# Mutating a nanobody against a Eubacteriales carrier domain-containing protein

The target was a carrier domain-containing protein from Eubacteriales.

Target sequence: MKEITKEEILEIVNSVQGVEVTINQCDDNLLELGLDSIKFIQIIVSLEETFECEIPDEKLLLTEMNSISKMLEVIQLAVSESNKSTFESSDI

Starting nanobody, numbered sequentially along the chain: QVQLQESGGGLVQAGGSLRLSCAVSGSTFRIRIKDWYRQAPGKQRELVASLVGEGSTVYADSVKGRFTITRDNAKNTVYLQMNSLKPEDTAVYYCHAGPLKNFPSPGPDSYWGQGTQVTVSS

The predicted pose of the binder on its target:
């Protein structure tokens, strides 16, 4: 399984927000860096399209996804759950 | 088929409050957004507040701090609490439900209520 990287998440955030966030800011709170609520949800849409996953509705919260690092953690889990479901469906 | 029914509109004096309700019935599969729009005479329909997923909320700047969107999962109902109302808030308010992929715009597979009039007198 190819690992999703912070750089991939960062590229998506910078393409939507229009504010330059650097790799050194991956743990910084994006709302404090100027991300508005509408752009936050648009980033979520782009993440789901890019990584072909569905983020659980309970994780669609600013407290759960307000940094690049938190977005990565949630996306890695969402992709892993998709692969686990496929694996269990074809196992035994 | 999703059906939306608004209630709670009416006439209120400036500075007053109203609570709008939107009862959601039918199949809600893939409905990840429930929100409120409003349309004043001669203007385009505009987003007021969105409830995304199970609790992420978005507000238009013009209502932030005065309006609150909430939900009651047991009743499958979404509310808009409107406080400190201004004459500029006068509009028909519409409940909307749809998939996440079109945010912040309505798109295919959108469902709308009939609308409820809110009138704020000065």
């Amino acid at each position: 399984m190819k690992e999703i990287t912070k750089e991939e998440i960062l590229e998506i955030v910078n393409s939507v927000q229009g504010v330059e966030v650097t790799i050194n800011q991956c743990d910084d709170n994006l709302l404090e860096l100027g991300l508005d609520s509408i752009k936050f949800i648009q980033i979520i849409v782009s993440l789901e399209e890019t990584f072909e996953c569905e983020i659980p509705d309970e994780k669609l919260l600013l407290t759960e996804m307000n940094s690049i690092s938190k977005m990565l953690e949630v996306i890695q889990l969402a992709v892993s759950e998709s692969n686990k479901s496929t694996f269990e469906s074809s196992d035994i | 088929q999703v059906q939306l029914q608004e209630s709670g509109g009416g006439l209120v004096q400036a500075g007053g409050s109203l609570r709008l309700s939107c009862a959601v019935s039918g199949s809600t599969f893939r409905i990840r957004i429930k929100d409120w729009y409003r349309q004043a005479p001669g203007k385009q329909r505009e987003l007021v507040a969105s409830l995304v997923g199970e609790g992420s909320t978005v507000y238009a700047d013009s209502v932030k701090g005065r309006f609150t969107i909430t939900r009651d999962n047991a009743k499958n109902t979404v509310y808009l609490q409107m406080n400190s109302l201004k004459p500029e808030d006068t509009a028909v308010y519409y409940c909307h439900a749809g998939p996440l992929k079109n945010f912040p715009s309505p798109g295919p597979d959108s469902y709308w209520g009939q609308g409820t009039q809110v009138t704020v007198s000065s």

Nothing was measured in a lab: every structure and outcome here is a computational prediction.

## Ser56Gln

With Ser56Gln in CDR2, the binder's predicted hold on the target tightened. Serine had hydrogen-bonded to the backbone of target Leu60. Glutamine bonded to the backbone of Leu62 instead and lay against Phe40, Leu61 and Leu62, while binder Pro104 eased off target Gln42. The longer side chain probably helped by covering nonpolar surface while still offering a polar tip. This mutant became the working design.

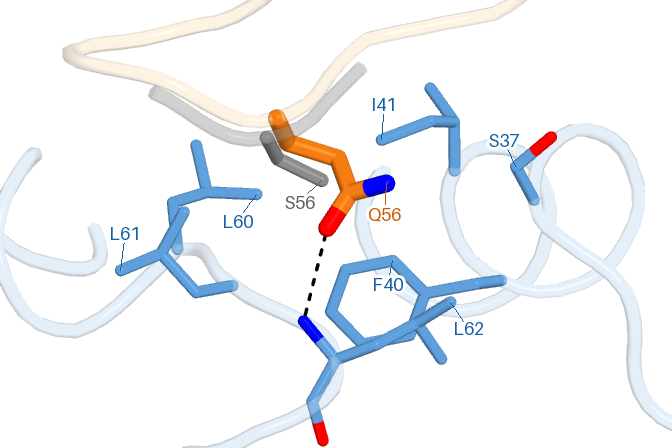
Ser56Gln near target Phe40, Leu60, Leu61 and Leu62, with the old side chain gray, the new one orange and target residues blue. These views use one predicted model apiece and draw its polar contacts as dashes; the description keeps to bonds found in a majority of the models.

## Gln56Phe

Owing to Gln56Phe, the modelled complex weakened. The ring added contacts with target Ile41, Ile44 and Leu60, and binder Gly55 gained a backbone hydrogen bond to Leu60. However, phenylalanine could not reproduce glutamine's hydrogen bond to Leu62. That bond may have been worth more than the wider hydrophobic coverage, and Gln56 stayed.

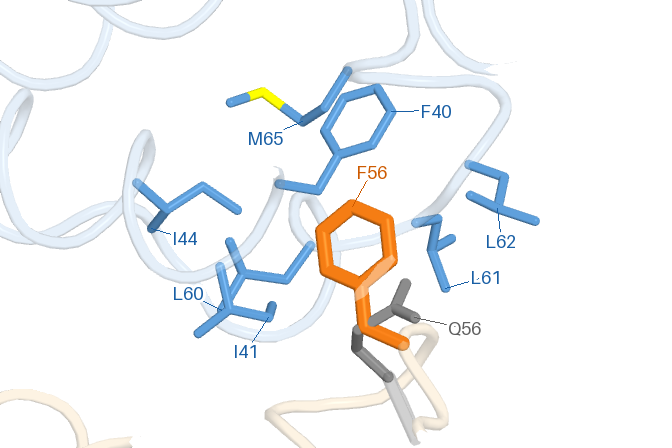
Gln56Phe among target Phe40, Ile41, Ile44, Leu60, Leu61 and Leu62.

## Glu54Leu

When Glu54Leu was applied to the binder's CDR2, predicted binding persisted essentially unchanged. Glutamate had rested against target Asp57. Leucine touched both Asp57 and Glu58, and binder Pro104 regained its contact with Gln42. A greasy side chain presumably had little to gain beside two carboxylates, and the mutation was not kept.

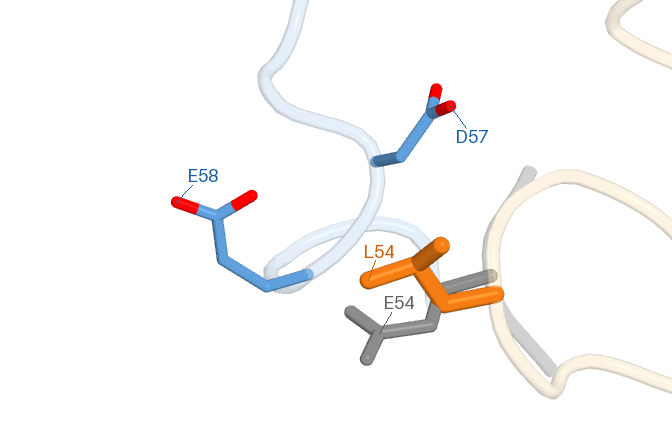
Glu54Leu beside target Asp57 and Glu58.

## Gly55Ala

In the presence of Gly55Ala, predicted binding appeared enhanced. The contacts did not explain why: both residues only grazed target Leu61, and binder Gln56 actually lost its packing against Leu62. Alanine allows fewer backbone conformations than glycine, so it may have steadied CDR2. Ala55 joined Gln56 in the working design.

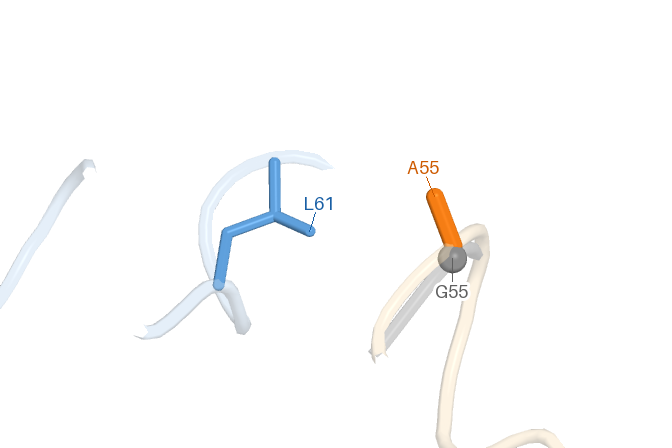
Gly55Ala next to target Leu61.

## Pro104Phe

Pro104Phe, in CDR3, left predicted binding level with the working design. Proline had brushed target Gln42, and phenylalanine brushed Ile38 just as lightly. Elsewhere, binder Val52 lost contact with target Leu60, and binder Val58 with target Ser37. The ring seemed to find no snug place at this edge of the interface, and it was not adopted.

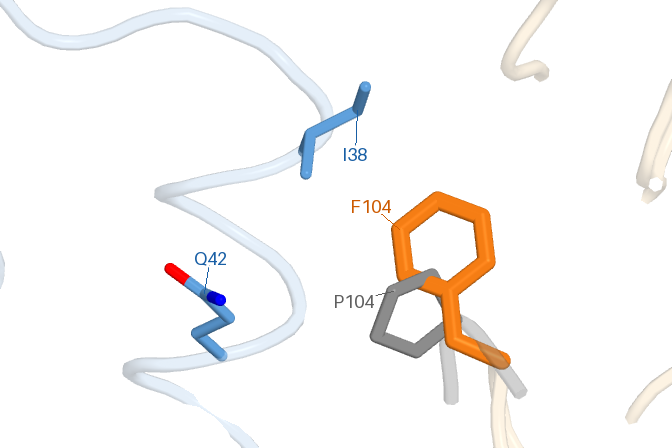
Pro104Phe near target Ile38 and Gln42.

## Pro104Leu

Pro104Leu read as a probable gain in predicted affinity. Leucine made only glancing contact with target Ile38 and Gln42, but binder Leu100 now packed against target Leu60. Since phenylalanine had brought no gain, removing proline was apparently not enough. Leucine may have let CDR3 settle better against the target, and it was carried forward with Ala55 and Gln56.

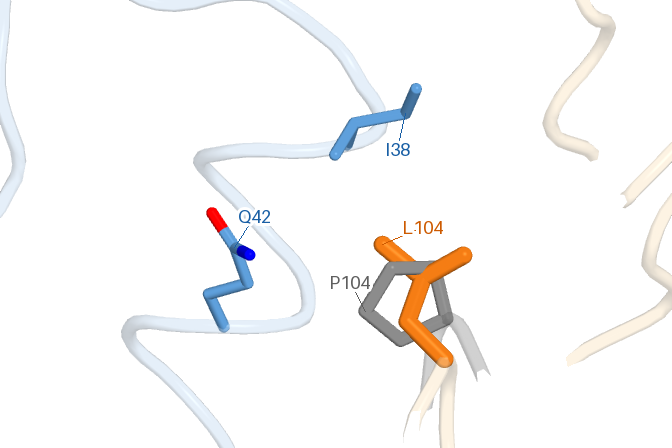
Pro104Leu near target Ile38 and Gln42.

## Gly53Tyr

With Gly53Tyr in CDR2, the binder's predicted hold loosened sharply. Glycine had scarcely touched target Asp57, whereas tyrosine pressed against it. Binder Val52 came away from target Leu60, and binder Glu54 from target Glu58. These losses on either side suggested that the new side chain had displaced the loop, so glycine was retained.

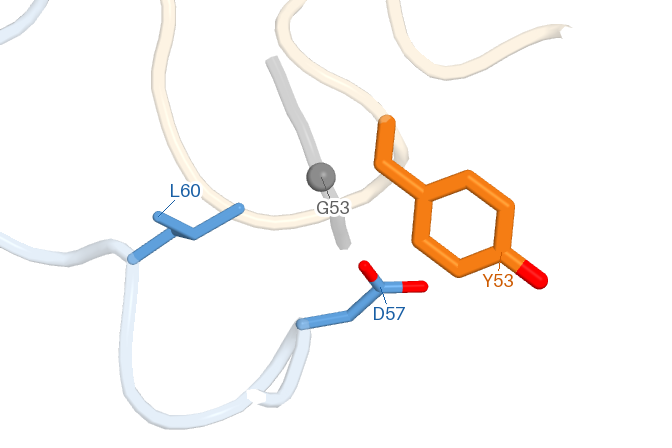
Gly53Tyr beside target Asp57 and Leu60.

## Gly53Glu

Owing to Gly53Glu, the modelled complex weakened greatly. Glutamate lay against target Asp57, bringing negative charges together. Binder Arg32 lost its salt bridge to Asp57 and its hydrogen bond to the backbone of Ile55. Binder Gln56 did reach target Ile41, and binder Glu54 moved away from the like charge of Glu58. Repulsion may have contributed, but neutral tyrosine had also fared badly, pointing to a shared problem of space or loop shape. Gly53 stayed.

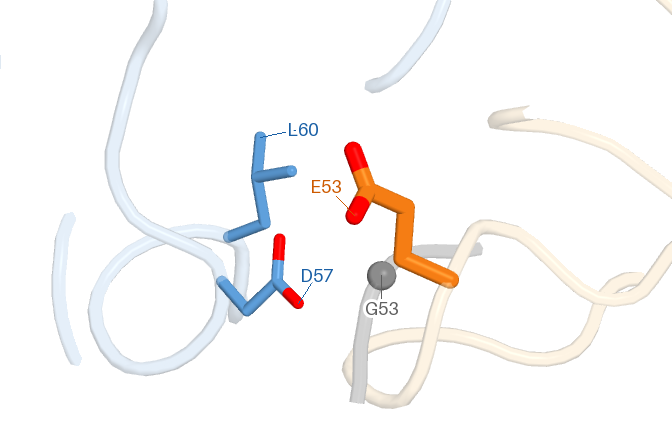
Gly53Glu beside target Asp57 and Leu60.

## Glu54Asn

When Glu54Asn was applied, binding was expected to remain about the same. In the working design, binder Glu54 by now touched target Asp57 and Glu58, with its charge close to that of Glu58. Asparagine removed the charge and touched only Asp57. Either the repulsion was mild or its relief was offset by the lost contact, and the mutation was set aside.

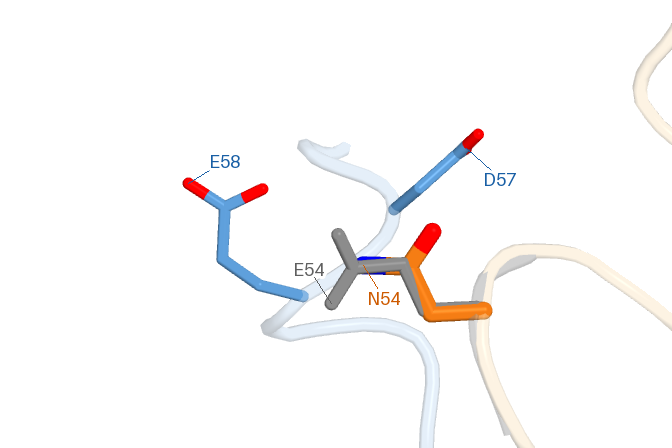
Glu54Asn beside target Asp57 and Glu58.

## Glu54Leu with Ala55 and Leu104

In the presence of Glu54Leu, now on the updated working design, predicted binding appeared unaffected. Leucine preserved the contacts with target Asp57 and Glu58 while removing the charge, which suggested that the repulsion had cost little. Acidic, neutral polar and hydrophobic residues had all performed alike here, and binder Glu54 remained.

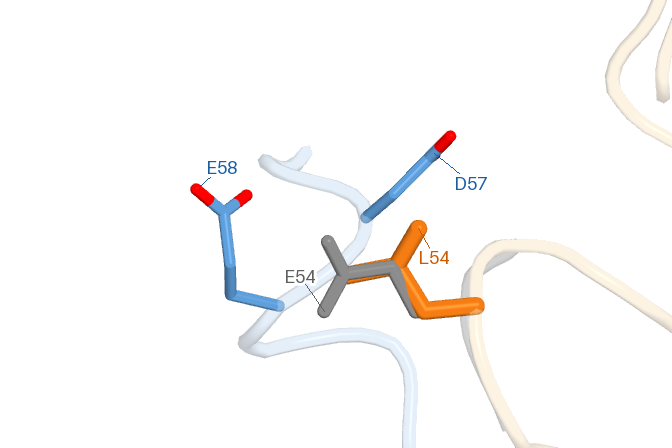
Glu54Leu beside target Asp57 and Glu58.

## Arg32Asn

Arg32Asn, in CDR1, brought predicted binding below that of the working design. Arginine had formed salt bridges with the target's Glu48, Glu54 and Asp57, packed against that same Glu54, and hydrogen-bonded to the backbone of Ile55. Asparagine managed only a hydrogen bond to Asp57. Short and neutral, it probably lacked both the reach and the charge to serve this acidic cluster. Arg32 was kept.

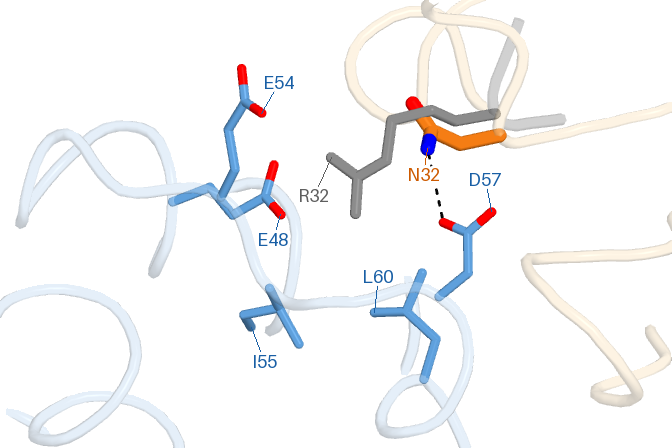
Arg32Asn near target Glu48, Glu54, Ile55 and Asp57.

## Ser105Arg

Ser105Arg, in CDR3, probably made no real difference to predicted affinity. Neither serine nor arginine made lasting contact with the target. Even on an acidic target, an added positive charge seemed to be of little use without a partner in reach. The working design was unchanged.

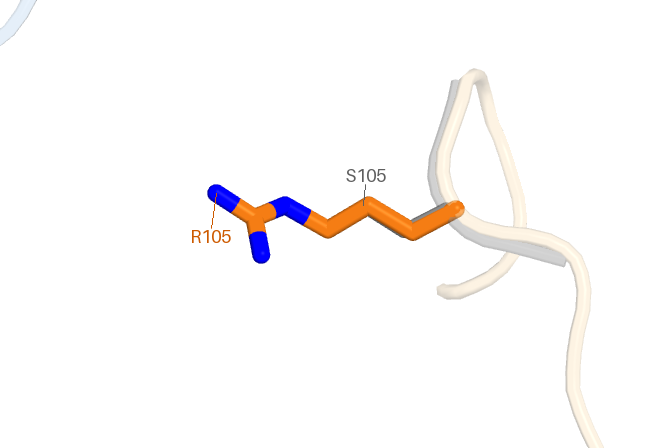
Ser105Arg, with no target residue close enough to be drawn.

## Leu100Asp

With Leu100Asp in CDR3, the binder's predicted hold loosened drastically. Leucine had sat against target Val45 and Leu60. The mutant could not be placed reliably on the target, so its contacts could not be read. A likely cause was the cost of stripping water from a carboxylate to put it on a nonpolar surface. Leu100 stayed.

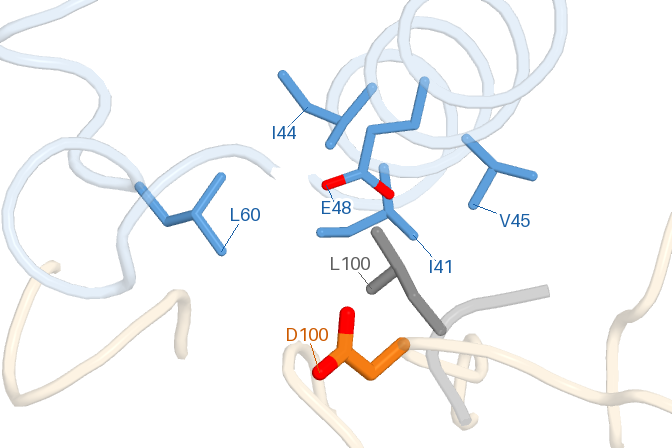
Leu100Asp with target Ile41, Ile44, Val45, Glu48 and Leu60.

## Val58Phe

Owing to Val58Phe in CDR2, the modelled complex became much weaker. Valine had fitted against Ser37 and Ile38 on a target helix. Phenylalanine kept both contacts and added Ile41, but binder Val52 lost touch with target Leu60. The ring was probably too bulky, reaching more of the helix at the expense of the loop's overall fit. Valine was retained.

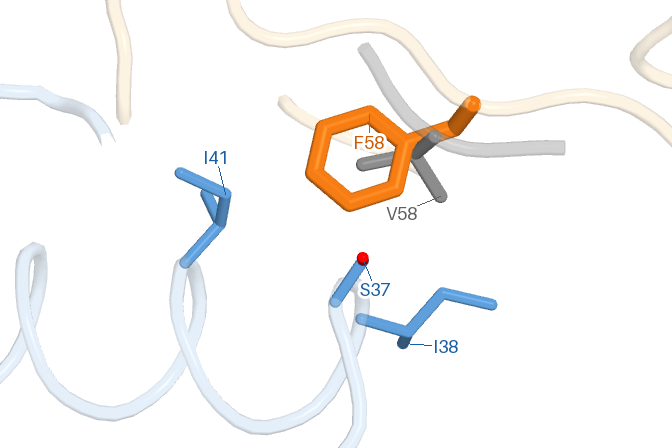
Val58Phe against target Ser37, Ile38 and Ile41.

## Leu100Ile

When Leu100Ile was applied, predicted binding held about steady. Isoleucine traded leucine's contacts with target Val45 and Leu60 for one with Ile44. Set beside the aspartate result, this suggested that hydrophobic character mattered more here than the exact branching or partner. With nothing gained, leucine remained.

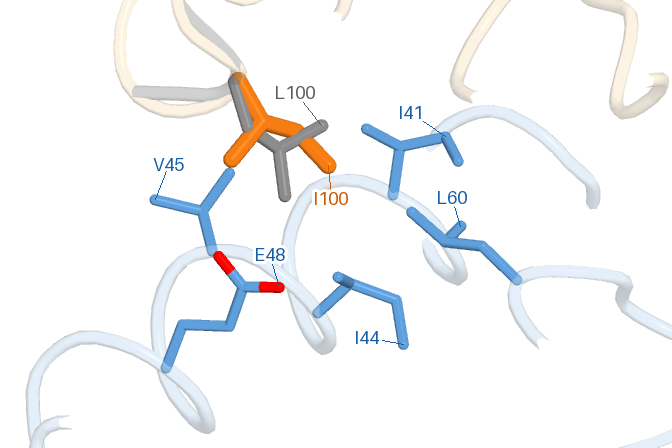
Leu100Ile near target Ile44, Val45 and Leu60.

## Gly53Ala

In the presence of Gly53Ala, predicted binding appeared diminished. Where glycine had only skimmed target Asp57, alanine packed against Asp57 and Leu60. As with tyrosine, binder Val52 lost target Leu60 and binder Glu54 lost target Glu58. The setback was milder than with the larger residues, but even a methyl group was costly. The loop probably needed glycine's small size or its backbone freedom, and Gly53 was kept.

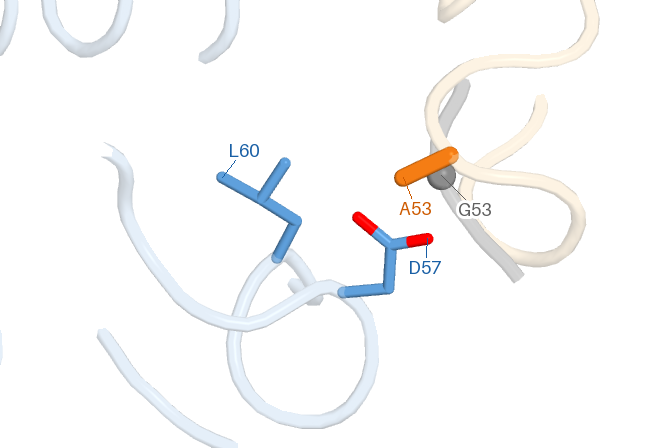
Gly53Ala beside target Asp57 and Leu60.

## Phe103Leu

Phe103Leu, in CDR3, put predicted binding far below that of the working design. Phenylalanine had spanned target Ile38, Ile41 and Gln42, while leucine reached only Ile41. Binder Leu104 moved onto Ile38, but binder Val52 lost target Leu60 and binder Leu100 lost target Val45. The broad ring appeared to seat its neighbours as well as cover the helix, so the mutation was dropped.

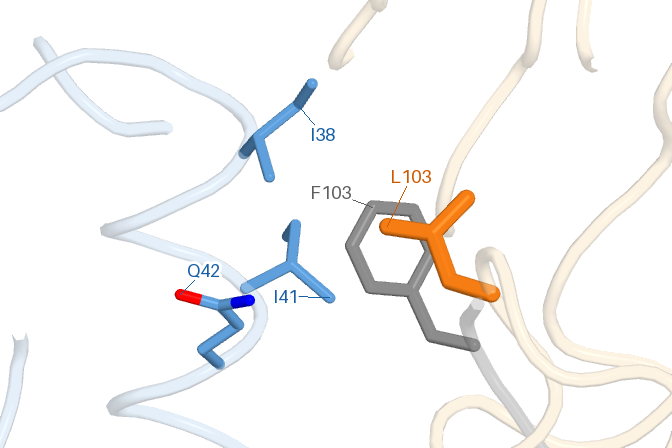
Phe103Leu against target Ile38, Ile41 and Gln42.

## The final design

The best design overall carried Gly55Ala, Ser56Gln and Pro104Leu. Its interface was modelled with confidence, and it was predicted to bind far better than the starting nanobody.

Final sequence: QVQLQESGGGLVQAGGSLRLSCAVSGSTFRIRIKDWYRQAPGKQRELVASLVGEAQTVYADSVKGRFTITRDNAKNTVYLQMNSLKPEDTAVYYCHAGPLKNFLSPGPDSYWGQGTQVTVSS

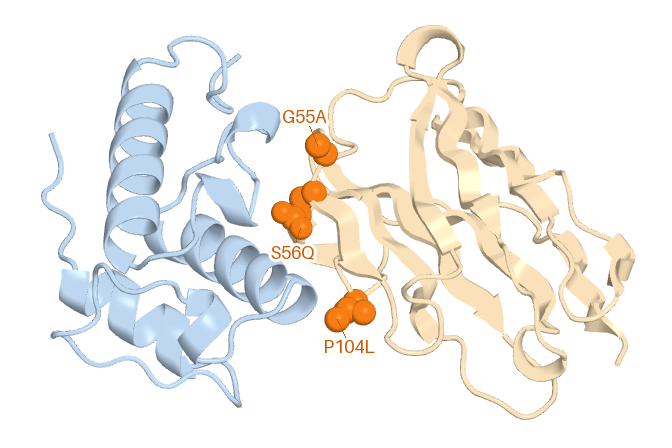
The whole final complex, with the target pale blue, the binder pale orange and the side chains that differ from the start as orange spheres.

## What this target wants from a binder

The predictions favored well-fitted hydrophobic side chains over the target's helical face from Ser37 to Val45 and the nearby loop residue Leu60. On the binder, that meant a broad aromatic ring at 103, leucine or isoleucine at 100, and compact valine at 58. Binder Val52 bridged target Ile41 and Leu60, although its own importance was never tested by mutation.

They also favored polar groups with direct partners. Binder Arg32 supplied a long, positive side chain for the target's Glu48, Glu54 and Asp57, and binder Gln56 combined packing on Phe40 and Leu61 with a hydrogen bond to the Leu62 backbone. Glycine at binder position 53, alanine at 55 and leucine at 104 were preferred despite little direct contact, perhaps because they shaped the loops. Binder positions 54 and 105 were indifferent to the changes tried.

The predictions argued against any side chain at binder position 53, a carboxylate at 100, phenylalanine at 56 or 58, and giving up the arginine at 32 or the ring at 103. Touching more of the target was not enough when it came at the cost of a hydrogen bond or a neighbour's fit.